A lone tyrosine sits on a helix in this binding site, which also takes in a short strand and helical surfaces rich in leucine. The target is a phage related protein from Bartonella, possibly one domain of it.

Target sequence: MGMSNRNKFVTINVEKCLLDIVLLPAIECNVYLRLRLQMLYTGEPLINNSQRFSYLTKCSVKRFEKALDYLLRVGVIIRLEDGRLWSSQVEEELNNFNEDLNNNKEQEGKYVN

Starting minibinder, 63 residues: EFTIKLNMGGKDFIEEALRYLLEKLKYVARSHKSHHVKHFKFSDKTVRRLPKLFDEILKQADD

Predicted structure:
């Protein structure tokens, strides 16, 4: 069963997101935002697939690869050892989402699922 | 620090979430123009350019 759940909401730190993108060119900003939203949607790193990334980011494979190179250099996107793409900001947001569930006083015990 | 919630289960999740996120980013940028954000302050040029930049991002989805 995948990490995407219907009717779920993810909390994003908008101030930090703005700081990450304010200096990015338009294509890089587009690629970054769409990739991180996909990561939040699935809850896991993105499998390296140029055609999928071109589709997800609405740009050619060549433009995507140049943008990804830049995003990797500035560190807003990281590449894992297995080649999958990830984001430390997304990881933090997903961790905060889990903590929010615990702190809503609707879940005071142990995780069952 | 501002948090927003995105509907992860929507049919057009990426585009819907992107629109919502971009609108909140524009709002936050304008709010922080009036107040300093720690060690970073957005210029008027930056704040005024964000709506057009974000509209271009959304229009690329139709190309």
């Amino acid at each position: 069963m995948g990490m995407s759940n219907r009717n779920k909401f993810v909390t994003i730190n908008v101030e930090k997101c703005l700081l990450d993108i304010v200096l990015l060119p338009a294509i890089e900003c587009n690629v970054y935002l769409r990739l991180r939203l996909q990561m939040l949607y699935t809850g896991e790193p993105l499998i390296n697939n140029s055609q999928r990334f071109s589709y997800l980011t609405k740009c050619s494979v060549k433009r995507f690869e140049k943008a990804l190179d830049y995003l990797l250099r500035v560190g807003v996107i990281i590449r894992l050892e297995d080649g999958r793409l990830w984001s430390s900001q997304v990881e933090e947001e997903l961790n905060n989402f889990n903590e929010d569930l615990n702190n809503n006083k609707e879940q005071e015990g142990k995780y069952v699922n | 620090e501002f948090t927003i919630k995105l509907n992860m289960g929507g049919k057009d999740f990426i585009e819907e979430a992107l629109r919502y996120l971009l609108e909140k980013l524009k709002y936050v940028a304008r709010s922080h123009k009036s107040h300093h954000v720690k060690h970073f302050k957005f210029s008027d040029k930056t704040v005024r350019r964000l709506p057009k930049l974000f509209d271009e991002i959304l229009k690329q989805a139709d190309d």

Every structure and outcome here is a computer prediction, and none is measured.

In the starting model, the binder's strand pairs with the target's strand, while its two helices and a loop lie against the target's helical surface. Each variant is made from the best design so far, the incumbent, and compared with it. Mutations always refer to the binder.

Problem: What do K5R and A29V do to predicted binding? The binder's Lys5, on its strand, rests on target Phe9, and its Ala29, in the first helix, touches target Leu18.

Solution: They enhance it, and this variant becomes the incumbent. Both residues keep their partners. Valine may fill the space beside the leucine better, and arginine may lie well on the aromatic ring, but their effects are not separated.

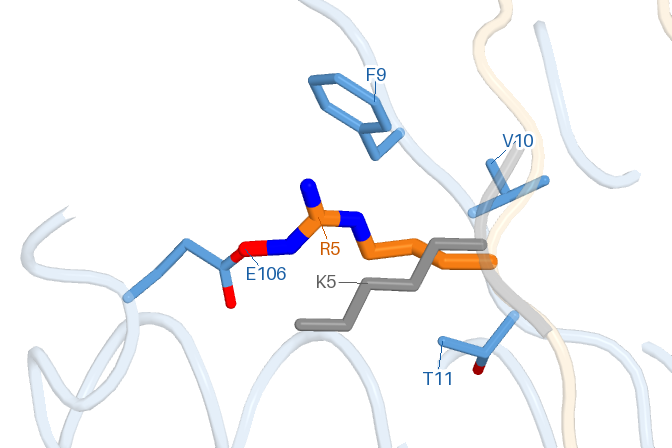
K5R near target Phe9, Val10 and Thr11, with the old side chain gray, the new one orange and target residues blue. The close-ups each come from a single predicted structure, whose polar contacts are dashed; the text counts only contacts that most of the models share.

Problem: Could A17L and L21P boost predicted affinity? In the binder's first helix, Ala17 contacts target Leu37 and Leu21 contacts target Ile12.

Solution: No, predicted binding falls sharply, and the incumbent stays. The model finds no reliable placement for the variant. Proline probably disrupts the helix, and leucine may also crowd the space that alanine occupies.

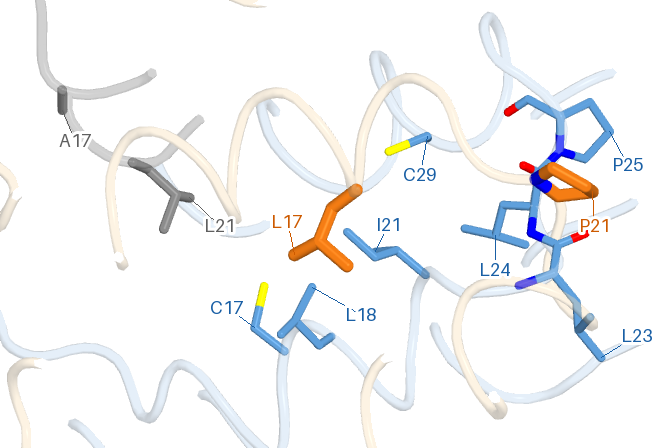
A17L and L21P laid onto the incumbent's pose, with target Cys17, Leu18 and Ile21.

Problem: What happens to predicted binding with L18A and E56F? The binder's Leu18, in the first helix, spans target Leu33, Arg34 and Leu37. Its Glu56, in the second helix, touches target Ala26.

Solution: It weakens, so neither mutation is kept. Alanine reaches only target Arg34, while phenylalanine still meets Ala26. The likely cost is the lost hydrophobic packing against the target's two leucines.

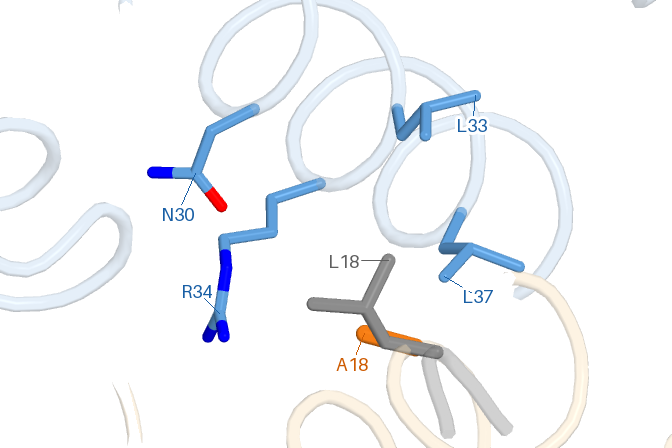
L18A with target Leu33, Arg34 and Leu37.

Problem: Do E15G and L53Y make a better, worse or equivalent binder? The binder's Glu15, in the first helix, forms salt bridges with target Arg34 and Lys58. Its Leu53, in the second, lies against target Ala26 and Cys29.

Solution: A worse binder is predicted, and the incumbent stands. Tyrosine keeps the packing and adds hydrogen bonds to the backbone of target Ile21 and Leu24, but glycine gives up both salt bridges. The binder also shifts, altering its strand pairing. Lost charge pairing, a floppier helix or the bulky ring could each be responsible.

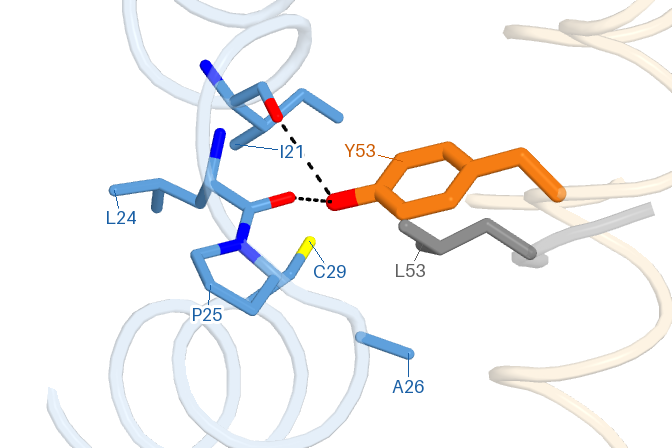
L53Y with target Ile21, Leu24, Ala26 and Cys29.

Problem: How do F40L and T46K affect predicted binding? The binder's loop residue Phe40 covers target Leu19, and its Thr46, in the second helix, grazes target Val22.

Solution: They leave it about unchanged and are not adopted. Leucine moves onto target Glu15 and Leu18, and lysine reaches target Leu23. One set of contacts seems to be traded for another of similar worth.

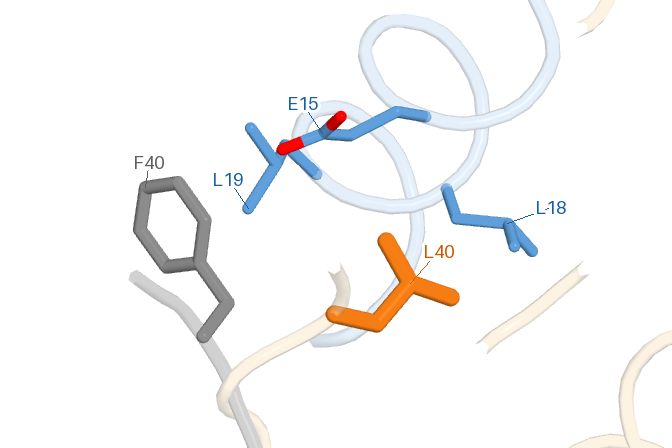
F40L with target Glu15, Leu18 and Leu19.

Problem: Could I14W and A61K raise predicted affinity? The binder's Ile14, in the first helix, meets target Leu37. Its Ala61, late in the second, only brushes target Arg34 and Lys58.

Solution: No, binding likely stays level, and the incumbent remains. Tryptophan spreads across target Leu37, Gln38 and Tyr41, while lysine hardly reaches Lys58. The binder's Ala17 loses touch with target Leu37, which may offset the ring's wider coverage.

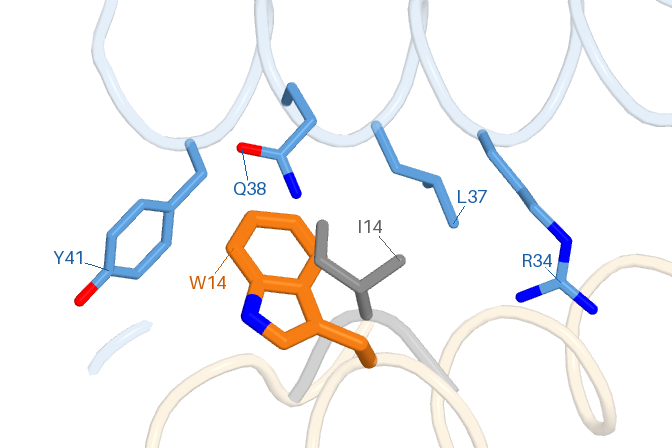
I14W with target Leu37, Gln38 and Tyr41.

Problem: Where do G9Y and F40V take predicted binding? Both lie in binder loops, where Gly9 skims target Arg6 and Lys8, and Phe40 sits on target Leu19.

Solution: It is roughly unchanged, so both are dropped. Tyrosine finds target Asn7, and valine still contacts Leu19. Together with the F40L variant, this suggests that binder position 40 does not need an aromatic ring.

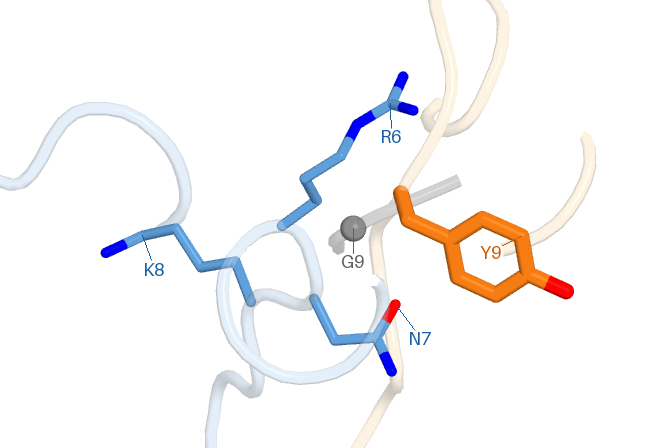
G9Y with target Arg6, Asn7 and Lys8.

Problem: Is the variant with T3S and L25M better, worse or equivalent? The binder's Thr3, on its strand, touches target Ile12 and Asn13. Its Leu25, in the first helix, contacts target Val14 and Leu18.

Solution: It is predicted to bind better and becomes the incumbent. Serine makes only glancing contact, whereas methionine keeps both partners and adds target Cys17 and Leu33. Its long, flexible side chain plausibly fits this hydrophobic hollow better, though serine may contribute too.

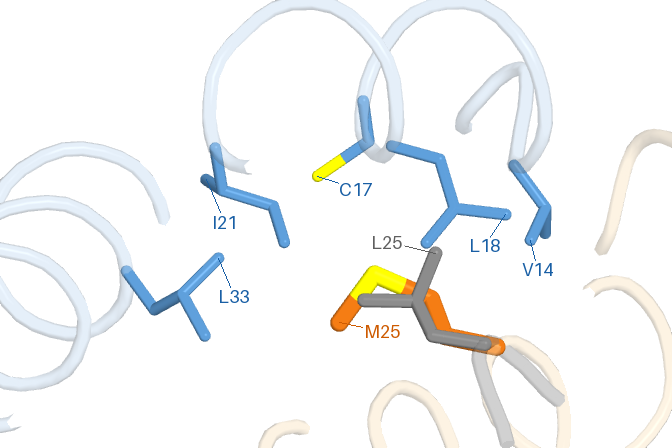
L25M with target Val14, Cys17, Leu18 and Leu33.

Problem: What do I4F and M8F do to predicted binding? The binder's Ile4, on its strand, touches target Val14 and shares a backbone hydrogen bond with Ile12. Its loop residue Met8 makes a similar bond with target Lys8 and nestles against Lys8, Phe9, Val10 and Tyr41.

Solution: They impair it, and the incumbent holds. The binder's Phe4 keeps its contacts and adds packing on target Ile12. Its Phe8 retains only target Val10 and Tyr41, losing the backbone bond. A rigid ring may fit poorly where methionine can bend.

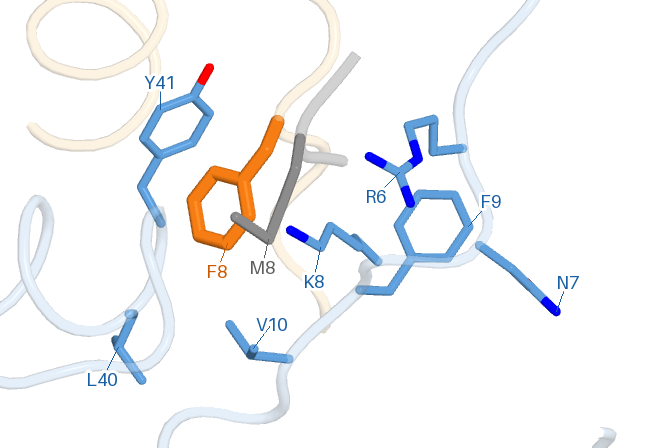
M8F with target Lys8, Phe9, Val10 and Tyr41.

Problem: Could N7H and V29G strengthen predicted binding? The binder's Asn7, on its strand, lies against target Phe9, and its helical Val29 meets target Leu18.

Solution: No, they likely reduce it, and neither is retained. Histidine stays on target Phe9, but glycine scarcely reaches Leu18. Glycine removes packing and tends to destabilize helices, making it the likelier cause.

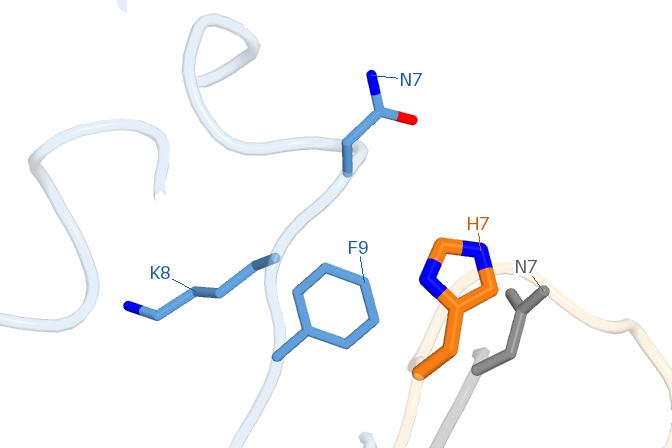
N7H with target Asn7, Lys8 and Phe9.

Problem: What happens to predicted binding with F13Y and L21R? In the binder's first helix, Phe13 rests on target Tyr41 and Leu21 on target Ile12.

Solution: It becomes far weaker, and the incumbent stays. No dependable bound arrangement emerges. Arginine would push a charge into a hydrophobic contact, although the added hydroxyl may also matter. Both variants that replace the binder's Leu21 fare very poorly, which suggests that leucine suits this spot.

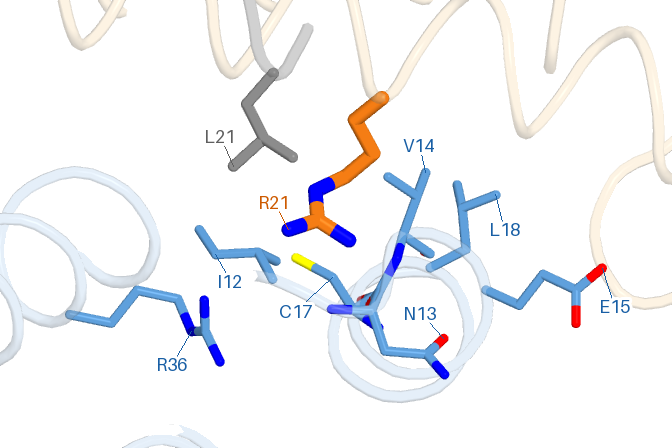
L21R laid onto the incumbent's pose, with target Ile12, Val14 and Cys17.

Problem: Do S3Y and R5K give a better, worse or equivalent binder? On the binder's strand, Ser3 lightly touches target Thr11 through Val14, and Arg5 lies on target Phe9.

Solution: An equivalent one is predicted, so Ser3 and Arg5 stay. Tyrosine contacts target Thr11 and Asn13, hydrogen bonding to the latter, and lysine keeps Phe9. These positions appear tolerant, hinting that A29V mattered more than K5R earlier.

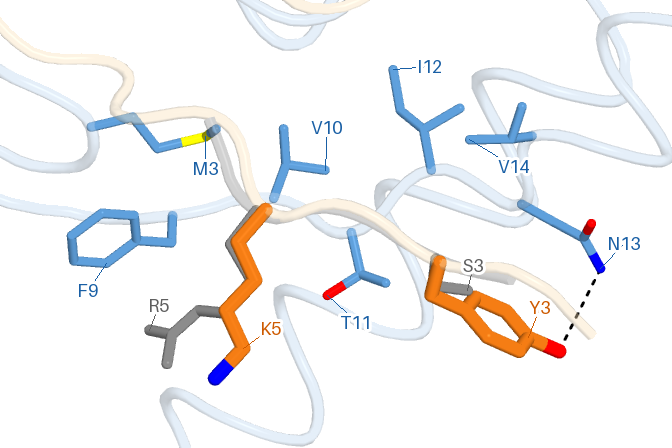
S3Y and R5K with target Phe9, Thr11 and Asn13.

Problem: How do M8K and E15Y change predicted binding? The binder's loop residue Met8 contacts target Lys8, Phe9, Val10 and Tyr41, and its helical Glu15 pairs with target Arg34 and Lys58.

Solution: They impair it severely and are discarded. The model cannot place this variant with confidence. Lysine brings charge to a largely hydrophobic niche, and tyrosine cannot form salt bridges, so either could explain the drop.

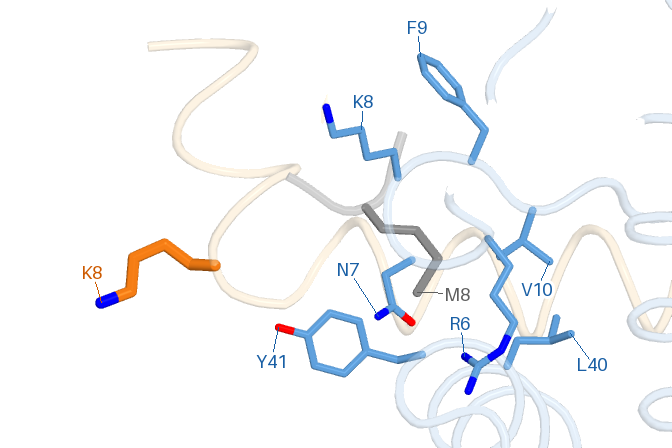
M8K laid onto the incumbent's pose, with target Phe9, Val10 and Tyr41.

Problem: Could F2S and L53M boost predicted affinity? The binder's Phe2, just before its strand, touches target Val14 and Glu15 and makes a backbone hydrogen bond with Val14. Its Leu53, in the second helix, contacts target Ala26 and Cys29.

Solution: Yes, binding likely improves, and this variant becomes the incumbent. Serine keeps the backbone bond and the contact with target Glu15, so the ring seems dispensable. Methionine adds target Pro25 to its partners, perhaps through its longer reach, though the gain belongs to the pair.

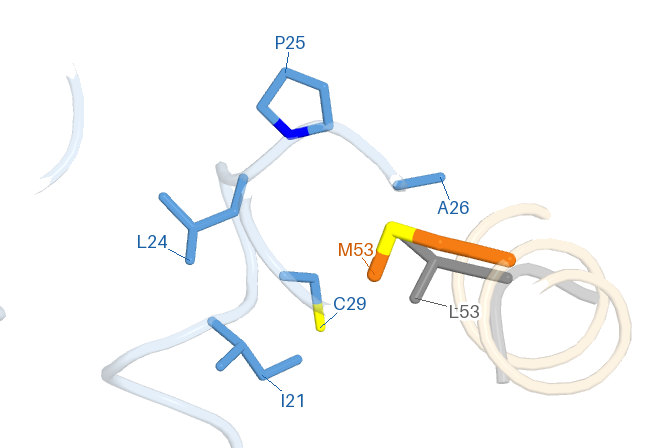
L53M with target Pro25, Ala26 and Cys29.

Problem: What becomes of predicted binding with I4Y and M8F? The binder's Ile4 pairs with target Ile12 and touches Val14, while its Met8 lies among target Lys8, Phe9, Val10 and Tyr41.

Solution: It gets weaker, and the incumbent remains. Tyrosine preserves isoleucine's contacts. Phenylalanine keeps the backbone bond to target Lys8 this time and gains Leu40, yet again loses Phe9. Losing that bond therefore cannot be the whole explanation for the earlier decline.

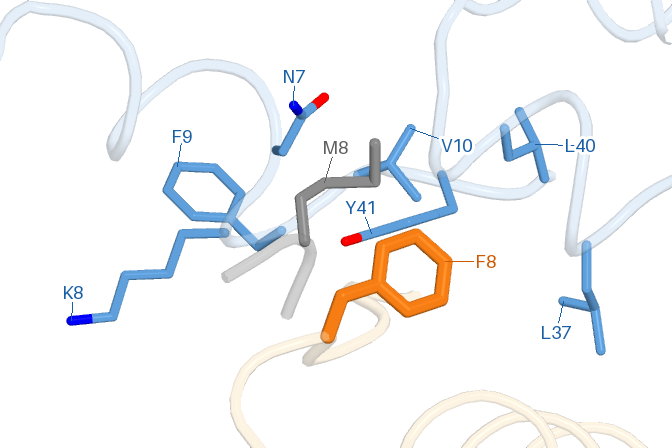
M8F with target Phe9, Val10, Leu40 and Tyr41.

Problem: Is a binder with I14L and I57L better, worse or equivalent? Its Ile14, in the first helix, meets target Leu37 and Gln38. Its Ile57, in the second, meets target Cys29 and Asn30.

Solution: It is predicted to be equivalent, so the isoleucines stay. The binder's Leu14 swaps target Gln38 for Arg34, and its Leu57 keeps both partners. Similar size and hydrophobicity probably make the two side chains interchangeable here.

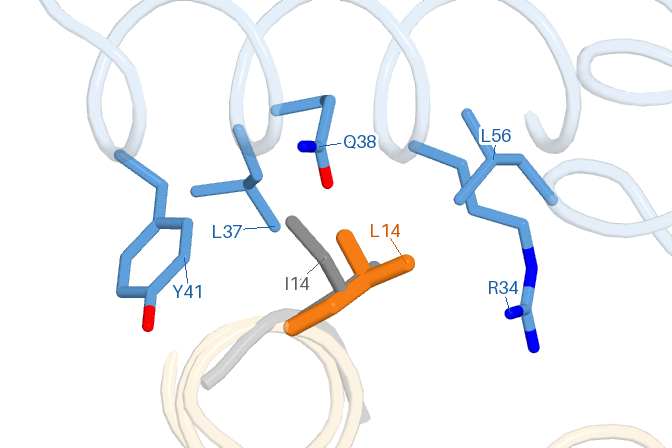
I14L with target Arg34, Leu37 and Gln38.

Problem: What do M8F and G10S do to predicted binding? In the loop after the binder's strand, Met8 contacts target Lys8, Phe9, Val10 and Tyr41, while Gly10 has no stable partner.

Solution: They impair it, and the incumbent stands. Serine also has no stable partner, and phenylalanine again gains target Leu40 while losing Phe9. All three M8F variants lose that contact and are predicted to bind less well. This points to the ring as the cause, although serine could also alter the loop.

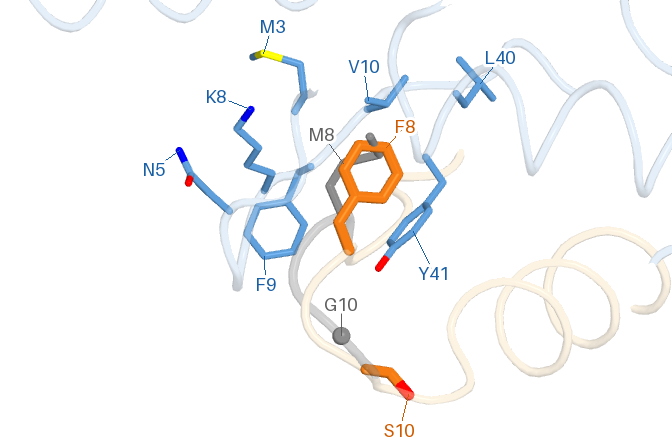
M8F and G10S with target Phe9, Val10, Leu40 and Tyr41.

The best design overall carries F2S, T3S, K5R, L25M, A29V and L53M. It is predicted to bind far better than the starting design, with a confidently modelled interface.

Final sequence: ESSIRLNMGGKDFIEEALRYLLEKMKYVVRSHKSHHVKHFKFSDKTVRRLPKMFDEILKQADD

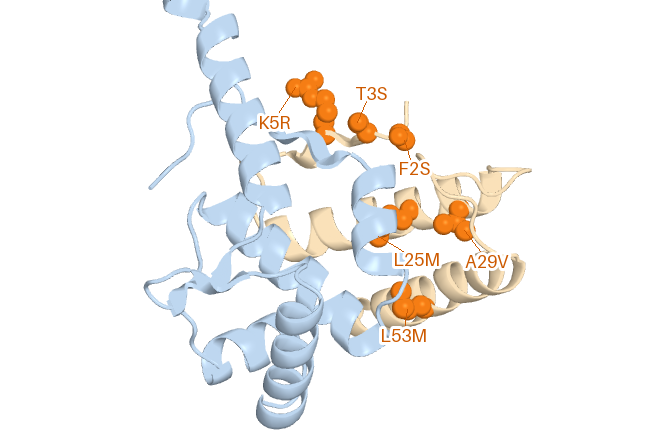
The final complex, with the target pale blue, the binder pale orange and side chains that differ from the start as orange spheres.

The predictions favor a binder that joins the target's strand and covers the neighbouring hydrophobic surface. Binder positions 2, 4, 6 and 8 supply backbone hydrogen bonds to target Val14, Ile12, Val10 and Lys8. Flexible methionine is preferred at position 8, beside target Phe9 and Tyr41.

In the binder's first helix, the favored set is leucine at 18 against target Leu33 and Leu37, leucine at 21 against Ile12, methionine at 25 against Val14, Cys17 and Leu18, and valine at 29 against Leu18. Glutamate at 15 complements target Arg34. In the second helix, methionine at 53 covers target Pro25, Ala26 and Cys29. Binder positions 3, 5, 14 and 40 appear more forgiving, and extra contacts there bring no clear gain.

Although every mutation is tested alongside another, the predictions argue against phenylalanine or lysine at binder position 8, proline or arginine at 21, losing the negative charge at 15, and shrinking the hydrophobic side chains at 18 or 29.